# Mutating a minibinder against Cas2

The target is the CRISPR-associated endoribonuclease Cas2 from Spirosomataceae.

Target sequence: MYLAFYDIEIDRIRTRVADKLLRAGLERIQYSVFFGPLTDTQKKKLLTDIEKIVGDLSKSNFLLIPLSPTNIENAYHCGETPPDWEYLLGKQLTLII

Starting minibinder: SNLDYPRLVYYGISKNLVIIVMRYKDHYDLLVVRVDKDGNIYISGYKYKTKEEVKEAVEKVKAEN

Structure prediction before any mutation:
């Protein structure tokens, strides 16, 4: 079982990513959250397709997380680390702007 | 764009826990996914008005696990 999440600003790209997740057999459980089983072959194909679409795109995130007791730490992430996290959690970030 | 789409503001992953915080124009969604030792999956969604509220909720979830 896998959880997929995306944060994609450009509508056309966001629609393409959602379509790839649907075609891989995942079920939409929230606006940008998909859930379901993937075989190793389906996972590899999906990640290749997603990386081509999102890999270098700024202001975008894609996560694919295995939901099992042994593999949950092996999540795939591509995209830009969200800047609001440092503010939300109060972790120190030295920015001179 | 005027479309309200979720912006990722936090994710945390541990052995048995996934936390995702999403920001919309006027609220935050917290998604909490737990996996037990038998592989059962529990998905919970929460909605908060402020970042202070969702920050507190995240810290509480982390402390419980």

All structures and binding changes described here are computed predictions, not laboratory measurements.

## K15R + V18M

What happens when K15R, in a binder loop, joins V18M in the second strand? Predicted binding is much weaker, so the starting design remains the parent, the best design so far. Its K15 only grazes the target around P69, while V18 rests against the target's I65 and I72. The mutant cannot be placed reliably. Methionine may be too long for that spot, but the two mutations cannot be separated.

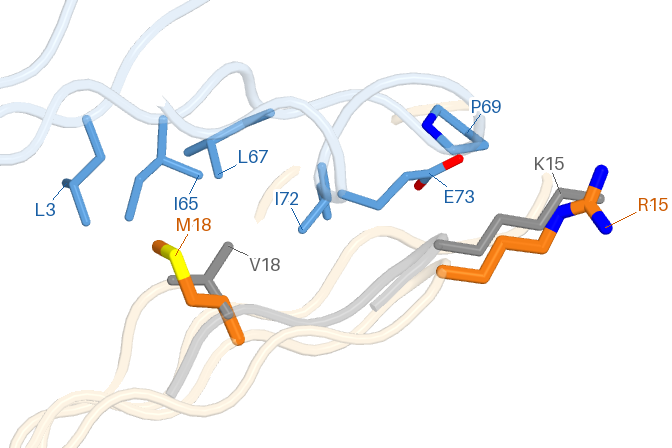
V18M and K15R near the target's L3, I65, P69 and I72, with old side chains gray, new ones orange and target residues blue. Each close-up shows one of several predicted models, with close polar atoms joined by dashes; some don't hold up in repeat predictions, and the text doesn't count them.

## Y5H + I43Y + K47E

How do Y5H, in the opening loop, and I43Y and K47E, in the fourth strand, fare together? They come out ahead in the prediction, and this mutant becomes the parent. Like the tyrosine before it, H5 lies against the target's R14 and Y31; it gives up E9 but adds a hydrogen bond to R14. Y43 keeps isoleucine's partners, the target's I29 and F35, and position 47 makes no lasting contact either way. The binder also resettles, and its R7 adds a salt bridge to the target's E9. These polar links may explain the gain, though no single mutation can claim it.

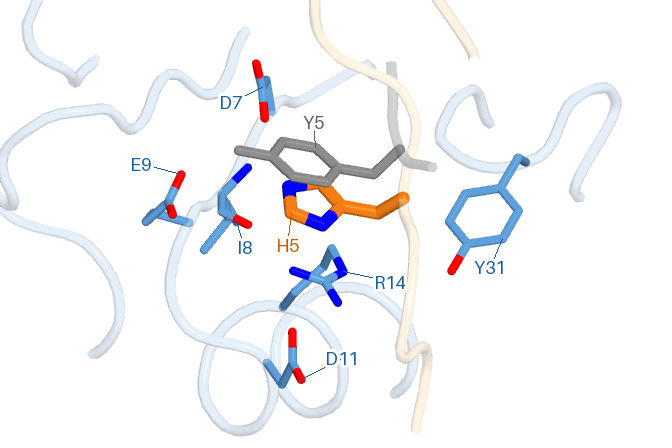
Y5H beside the target's E9, R14 and Y31.

## L8R + I19F + L31V

What do L8R, I19F and L31V, spread over three strands, do to this parent? Predicted binding is weaker. L8 touches the target's F5 and D7 and makes a backbone hydrogen bond to D7, whereas R8 forms a salt bridge with D7 and reaches P83. F19 finds the target's W85, and position 31 trades the target's V33 for Q30. As the binder moves, its R7 loses its salt bridges and H5 its hydrogen bond, so the new contacts apparently fail to repay the old.

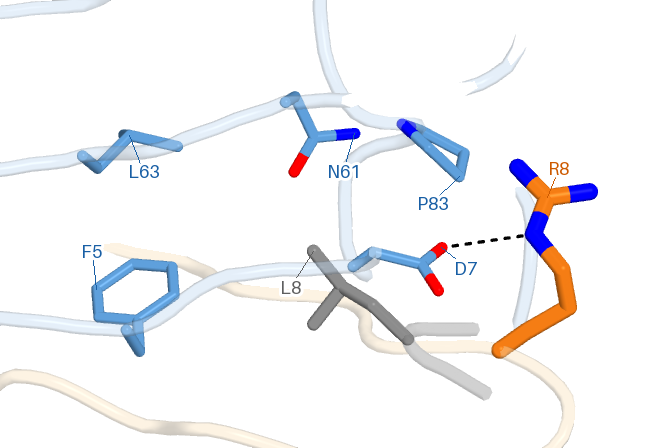
L8R near the target's F5, D7 and P83.

## L8N + S14V

What if the first strand takes L8N and S14V? The pair is predicted to be harmless but no help, and the parent stays. N8 only brushes the target's D7, and position 14 is marginal with either side chain. The binder shifts and its R7 loses its salt bridges, but its V9 takes over the backbone hydrogen bond to D7 and its P6 meets the target's S32. That rearrangement may offset the losses.

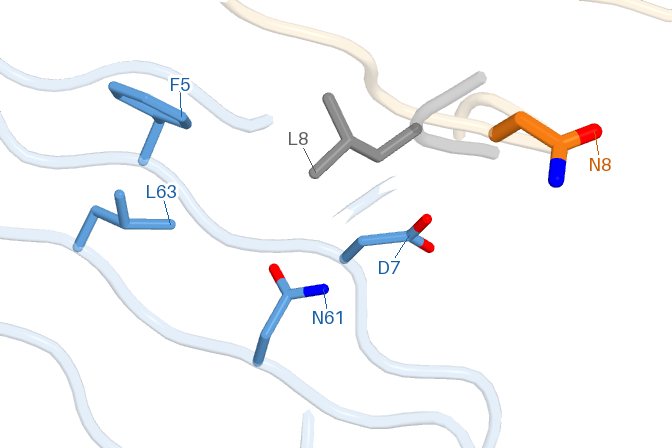
L8N near the target's F5, D7 and L63.

## V18I

Does one more carbon in the second strand, V18I, matter? Predicted binding is about the same, and valine stays. Both side chains touch the target's L3 and I65. This greasy patch seems to accept either branched residue, with no new partner for the larger one.

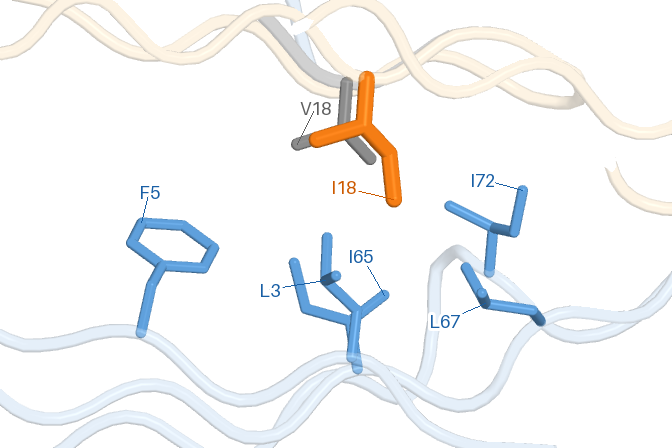
V18I among the target's L3, F5 and I65.

## P6V + I20Y + E59F

What about P6V in the opening loop, I20Y in the second strand and E59F in the helix? The mutant comes out far behind in the prediction, with no dependable binding position. In the parent, P6 leans on the target's Y31, I20 meets its F5, and E59 has no regular partner. Losing proline's rigidity or forcing a large polar ring against F5 could each be costly, but neither is tested alone.

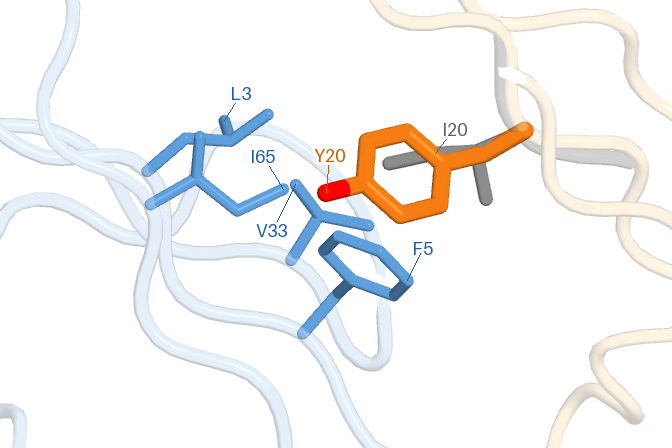
I20Y, with the mutant overlaid on the parent's pose, near the target's L3, F5 and V33.

## Y11E + L17F + I19F

How does Y11E in the first strand combine with L17F and I19F in the second? The set is predicted to be harmful. E11 still touches the target's F5 and L63, as tyrosine does. Position 17 just skims the target's I72 before and after, and position 19 remains disengaged. The partners are unchanged, so the best guess is chemical: a carboxylate suits nonpolar neighbors less well than a ring does.

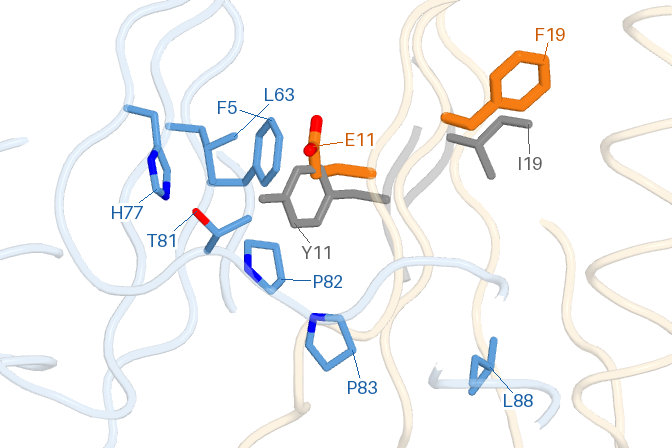
Y11E and I19F near the target's F5, L63 and P83.

## Y11I

What does a nonpolar replacement at the same position, Y11I, do? Predicted binding is weaker. I11 keeps the target's L63 but loses F5. Elsewhere, the binder's M22 picks up F5 while its V18 lets go of the target's L3. Taken with the glutamate mutant, this suggests that the size or flat ring of tyrosine matters, beyond simple greasiness.

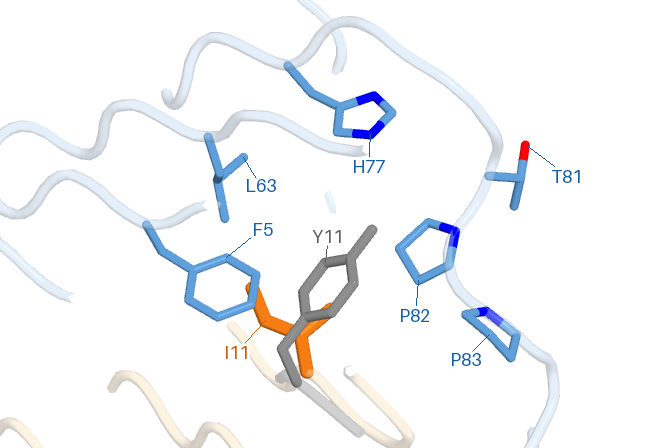
Y11I beside the target's F5 and L63.

## H5E + Y10L + V33L

What follows from H5E in the loop, with Y10L and V33L in the first and third strands? Predicted binding is far weaker, and no convincing complex emerges. In the parent, H5 hydrogen-bonds to the target's R14, Y10 touches its L89 and L93, and V33 its L3 and L67. Glutamate might pair with R14, but the target's acidic D7 and E9 are also nearby. With separate patches altered at once, the cause stays open.

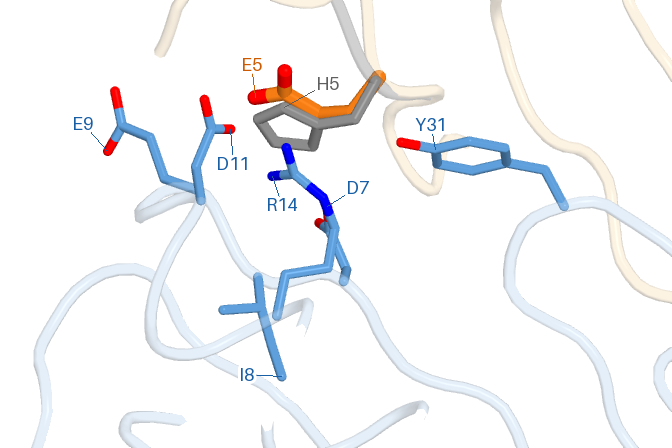
H5E near the target's D7, E9, R14 and Y31.

## K15R + D29G

How does K15R fare alongside D29G in the third strand? The pair falls behind in the prediction. R15 grazes the same target residues as lysine, including P69 and E73, and glycine drops aspartate's faint contact with the target's Q30. The binder's H5 also loses its hydrogen bond, and its V33 loses the target's L3. Glycine may loosen the strand, although K15R appears in two losing mutants and cannot be cleared.

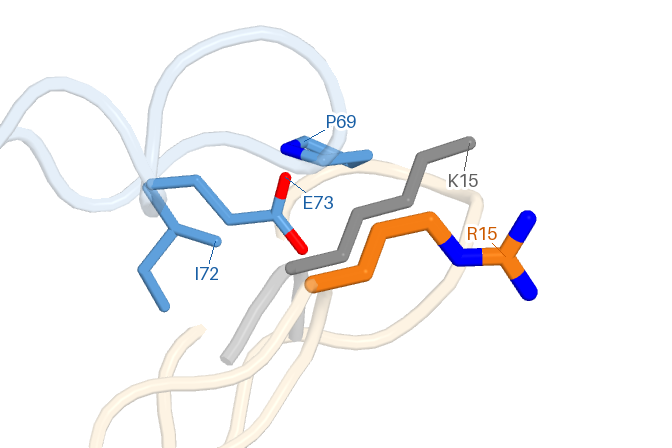
K15R near the target's P69, I72 and E73.

## L31K

What does a lysine in the third strand, L31K, bring? It is predicted to be very harmful, leaving the binder's placement uncertain. The parent's L31 sits against the target's V33, part of a nonpolar strand surface. Burying a charge there means stripping away its water, which probably accounts for the large effect of this lone mutation.

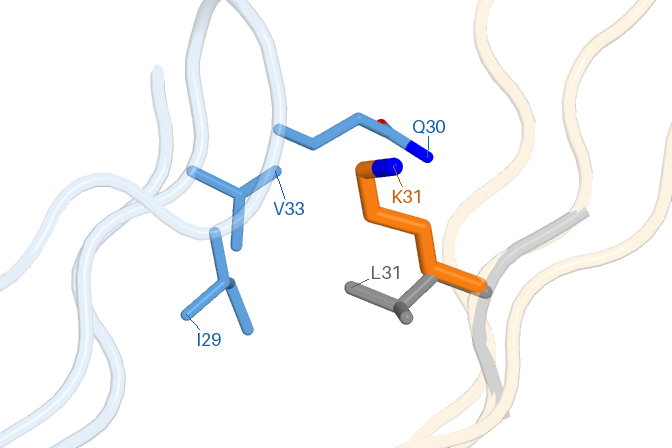
L31K, with the mutant overlaid on the parent's pose, near the target's I29, Q30 and V33.

## V35I

And V35I, farther along that strand? Predicted binding is stronger, and the mutant becomes the parent. Valine touches the target's L67, S68 and P69, while isoleucine touches L67 and S68. No new partner explains the gain, but the extra carbon may fill the space against this target loop more snugly.

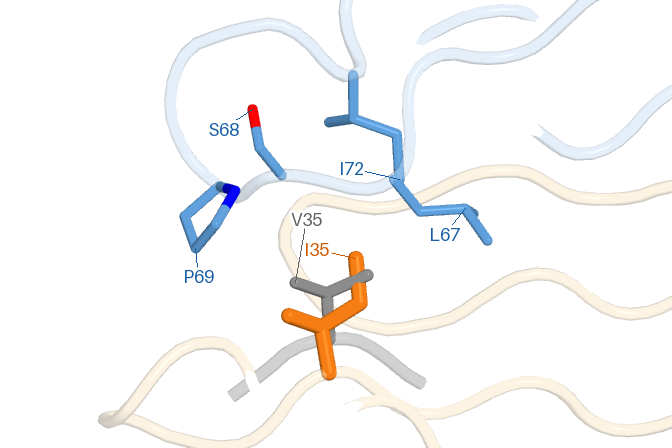
V35I beside the target's L67, S68 and P69.

## G45I

What happens when G45I gives the fourth strand another side chain? The mutant comes out behind in the prediction. Glycine has no lasting contact, whereas I45 meets the target's Q30 and the binder is displaced. Its R7 gains a hydrogen bond to the backbone of the target's K59, but its H5 loses the bond to R14 and its Y11 leaves the target's F5. The added bulk seems to lever the binder out of a better fit.

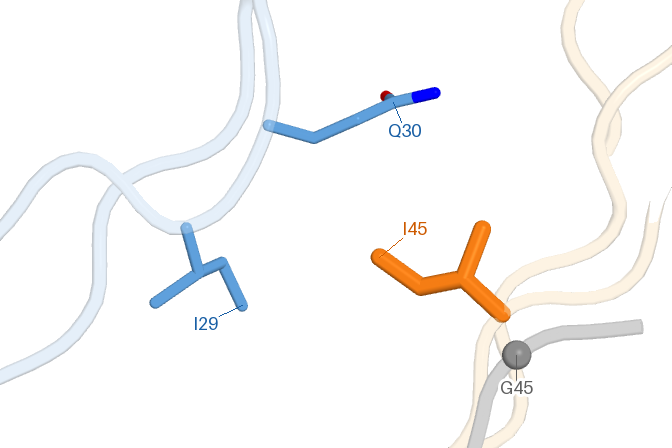
G45I next to the target's I29 and Q30.

## S14G

What if S14G removes a side chain from the first strand? Predicted binding hardly changes, and serine is kept. In this parent S14 touches the target's last residue, I97, while glycine only brushes its I72. Valine here was also part of a neutral mutant, so this position appears to contribute little.

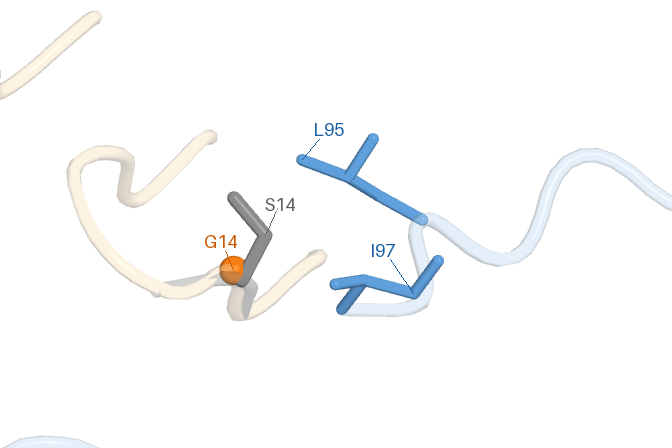
S14G near the target's L95 and I97.

## S1N + I13V

How do S1N at the binder's tip and I13V in the first strand turn out? Predicted binding is much weaker. Position 1 has no stable partner either way, and V13 still meets the target's I65 and I72. Elsewhere, the binder's Y11 loses the target's F5, its V18 loses L3, and its H5 loses the hydrogen bond, despite some new contacts. A looser fit at position 13 is the likelier cause, but it is not isolated.

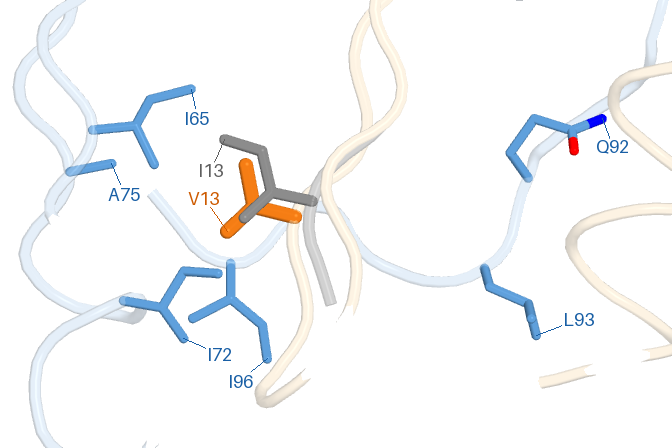
I13V beside the target's I65 and I72.

## H5R + I35V + Y43I

What does H5R do when I35V and Y43I restore two starting residues? The combination is predicted to be very harmful. R5 forms a salt bridge with the target's D7, but replaces histidine's hydrogen bond to R14 with a like charge close by. The binder's R7 also loses its bridge to the target's E9. V35 adds the target's P69 and I72, and I43 keeps I29 and F35. Charge repulsion plausibly compounds the reversal of the helpful V35I.

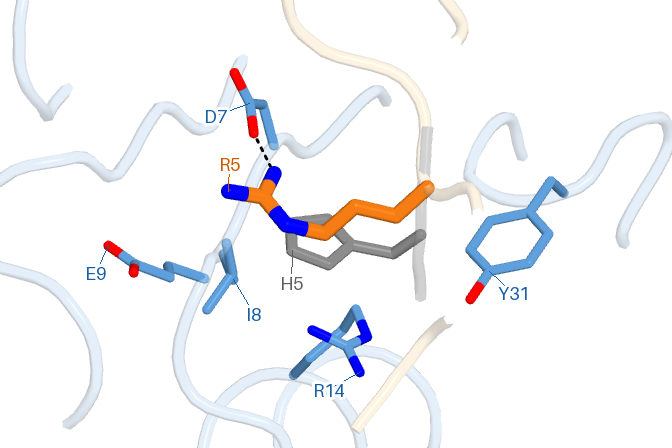
H5R among the target's D7, E9, R14 and Y31.

## I20V + E47K

What about I20V in the second strand, with E47K restoring the starting lysine? The pair comes out ahead in the prediction and becomes the parent. V20 keeps the target's F5 but releases its V33, while the binder's L31 moves from that V33 to the target's L3 and I29. Position 47 still has no regular partner. The smaller valine may let its neighbors settle better, though the charge reversal could also contribute.

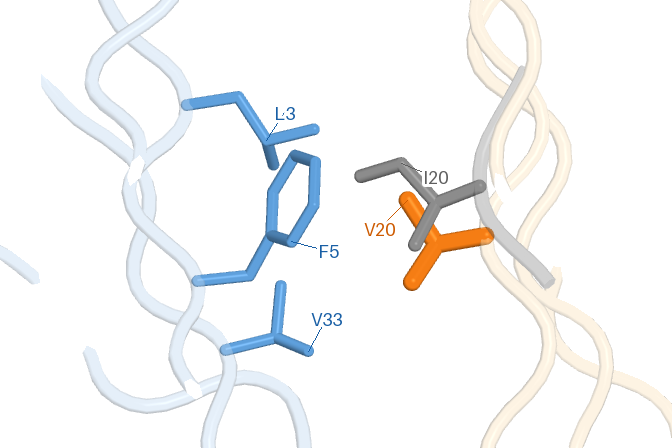
I20V near the target's L3, F5 and V33.

## L8F + V9T

How do the first-strand neighbors L8F and V9T fare? Predicted binding is far weaker, with no trustworthy arrangement of the two chains. The parent's L8 touches the target's F5 and bonds to D7 through its backbone, while V9 makes no consistent contact. Phenylalanine may crowd this junction, or polar threonine may unsettle the strand.

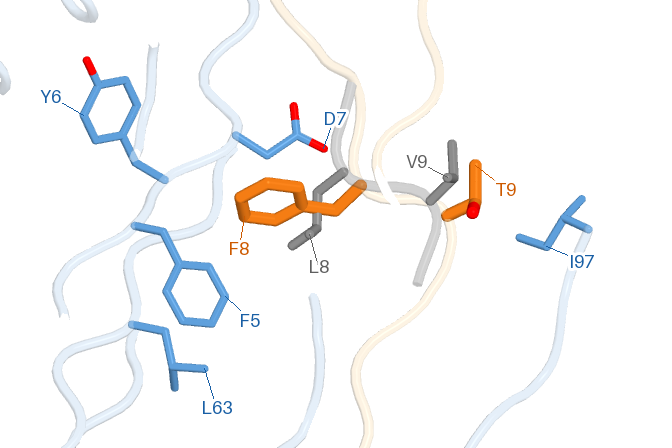
L8F and V9T near the target's F5, Y6 and D7.

## V9L

What does V9L do on its own? It finishes level with the parent in the prediction and is not kept. Unlike valine, leucine reaches the target's D84 and L88, and the binder's S1 gains a backbone hydrogen bond to the target's D11. Extra contacts alone evidently need not strengthen predicted binding.

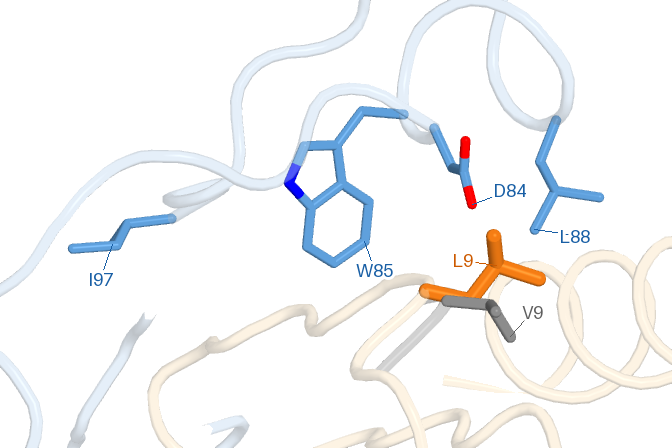
V9L near the target's D84, W85 and L88.

## The final design

The best design carries Y5H + I20V + V35I + I43Y, with position 47 back at lysine. Its modelled interface is confident, and its predicted binding is much stronger than the starting design's.

Final sequence: SNLDHPRLVYYGISKNLVIVVMRYKDHYDLLVVRIDKDGNIYYSGYKYKTKEEVKEAVEKVKAEN

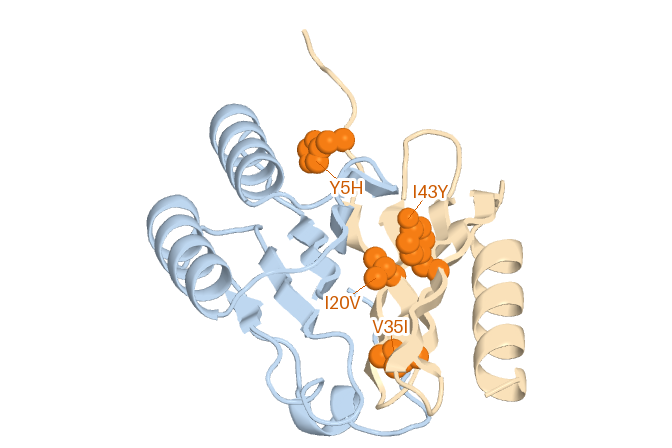
The final complex, with the target pale blue, the binder pale orange and side chains that differ from the start as orange spheres.

## What this target wants from a binder

The predictions favor a mostly nonpolar sheet laid against the target's strands. Binder L8, V20 and the aromatic Y11 gather on the target's F5, with Y11 also covering L63. Binder V18, L31 and V33 meet the target's L3, and position 18 accepts isoleucine too. Binder I13 meets the target's I65 and I72, while I41 and Y43 cover its F35. At position 35, isoleucine is preferred to valine against the target's L67 loop.

At the polar edge, the favored designs place binder H5 and P6 by the target's Y31, with H5 also beside R14. Binder R7 pairs with the target's D7 and E9, and a backbone hydrogen bond ties the first strand to D7. Positions 9 and 14 allow some variation.

The clearest things to avoid are lysine at position 31, isoleucine in place of Y11, and bulk at G45. Mutants with several changes also caution against a charge at position 5, large rings at 8 or 20, and a smaller side chain at 13. Throughout, the predictions favor a close fit at these patches over simply adding contacts.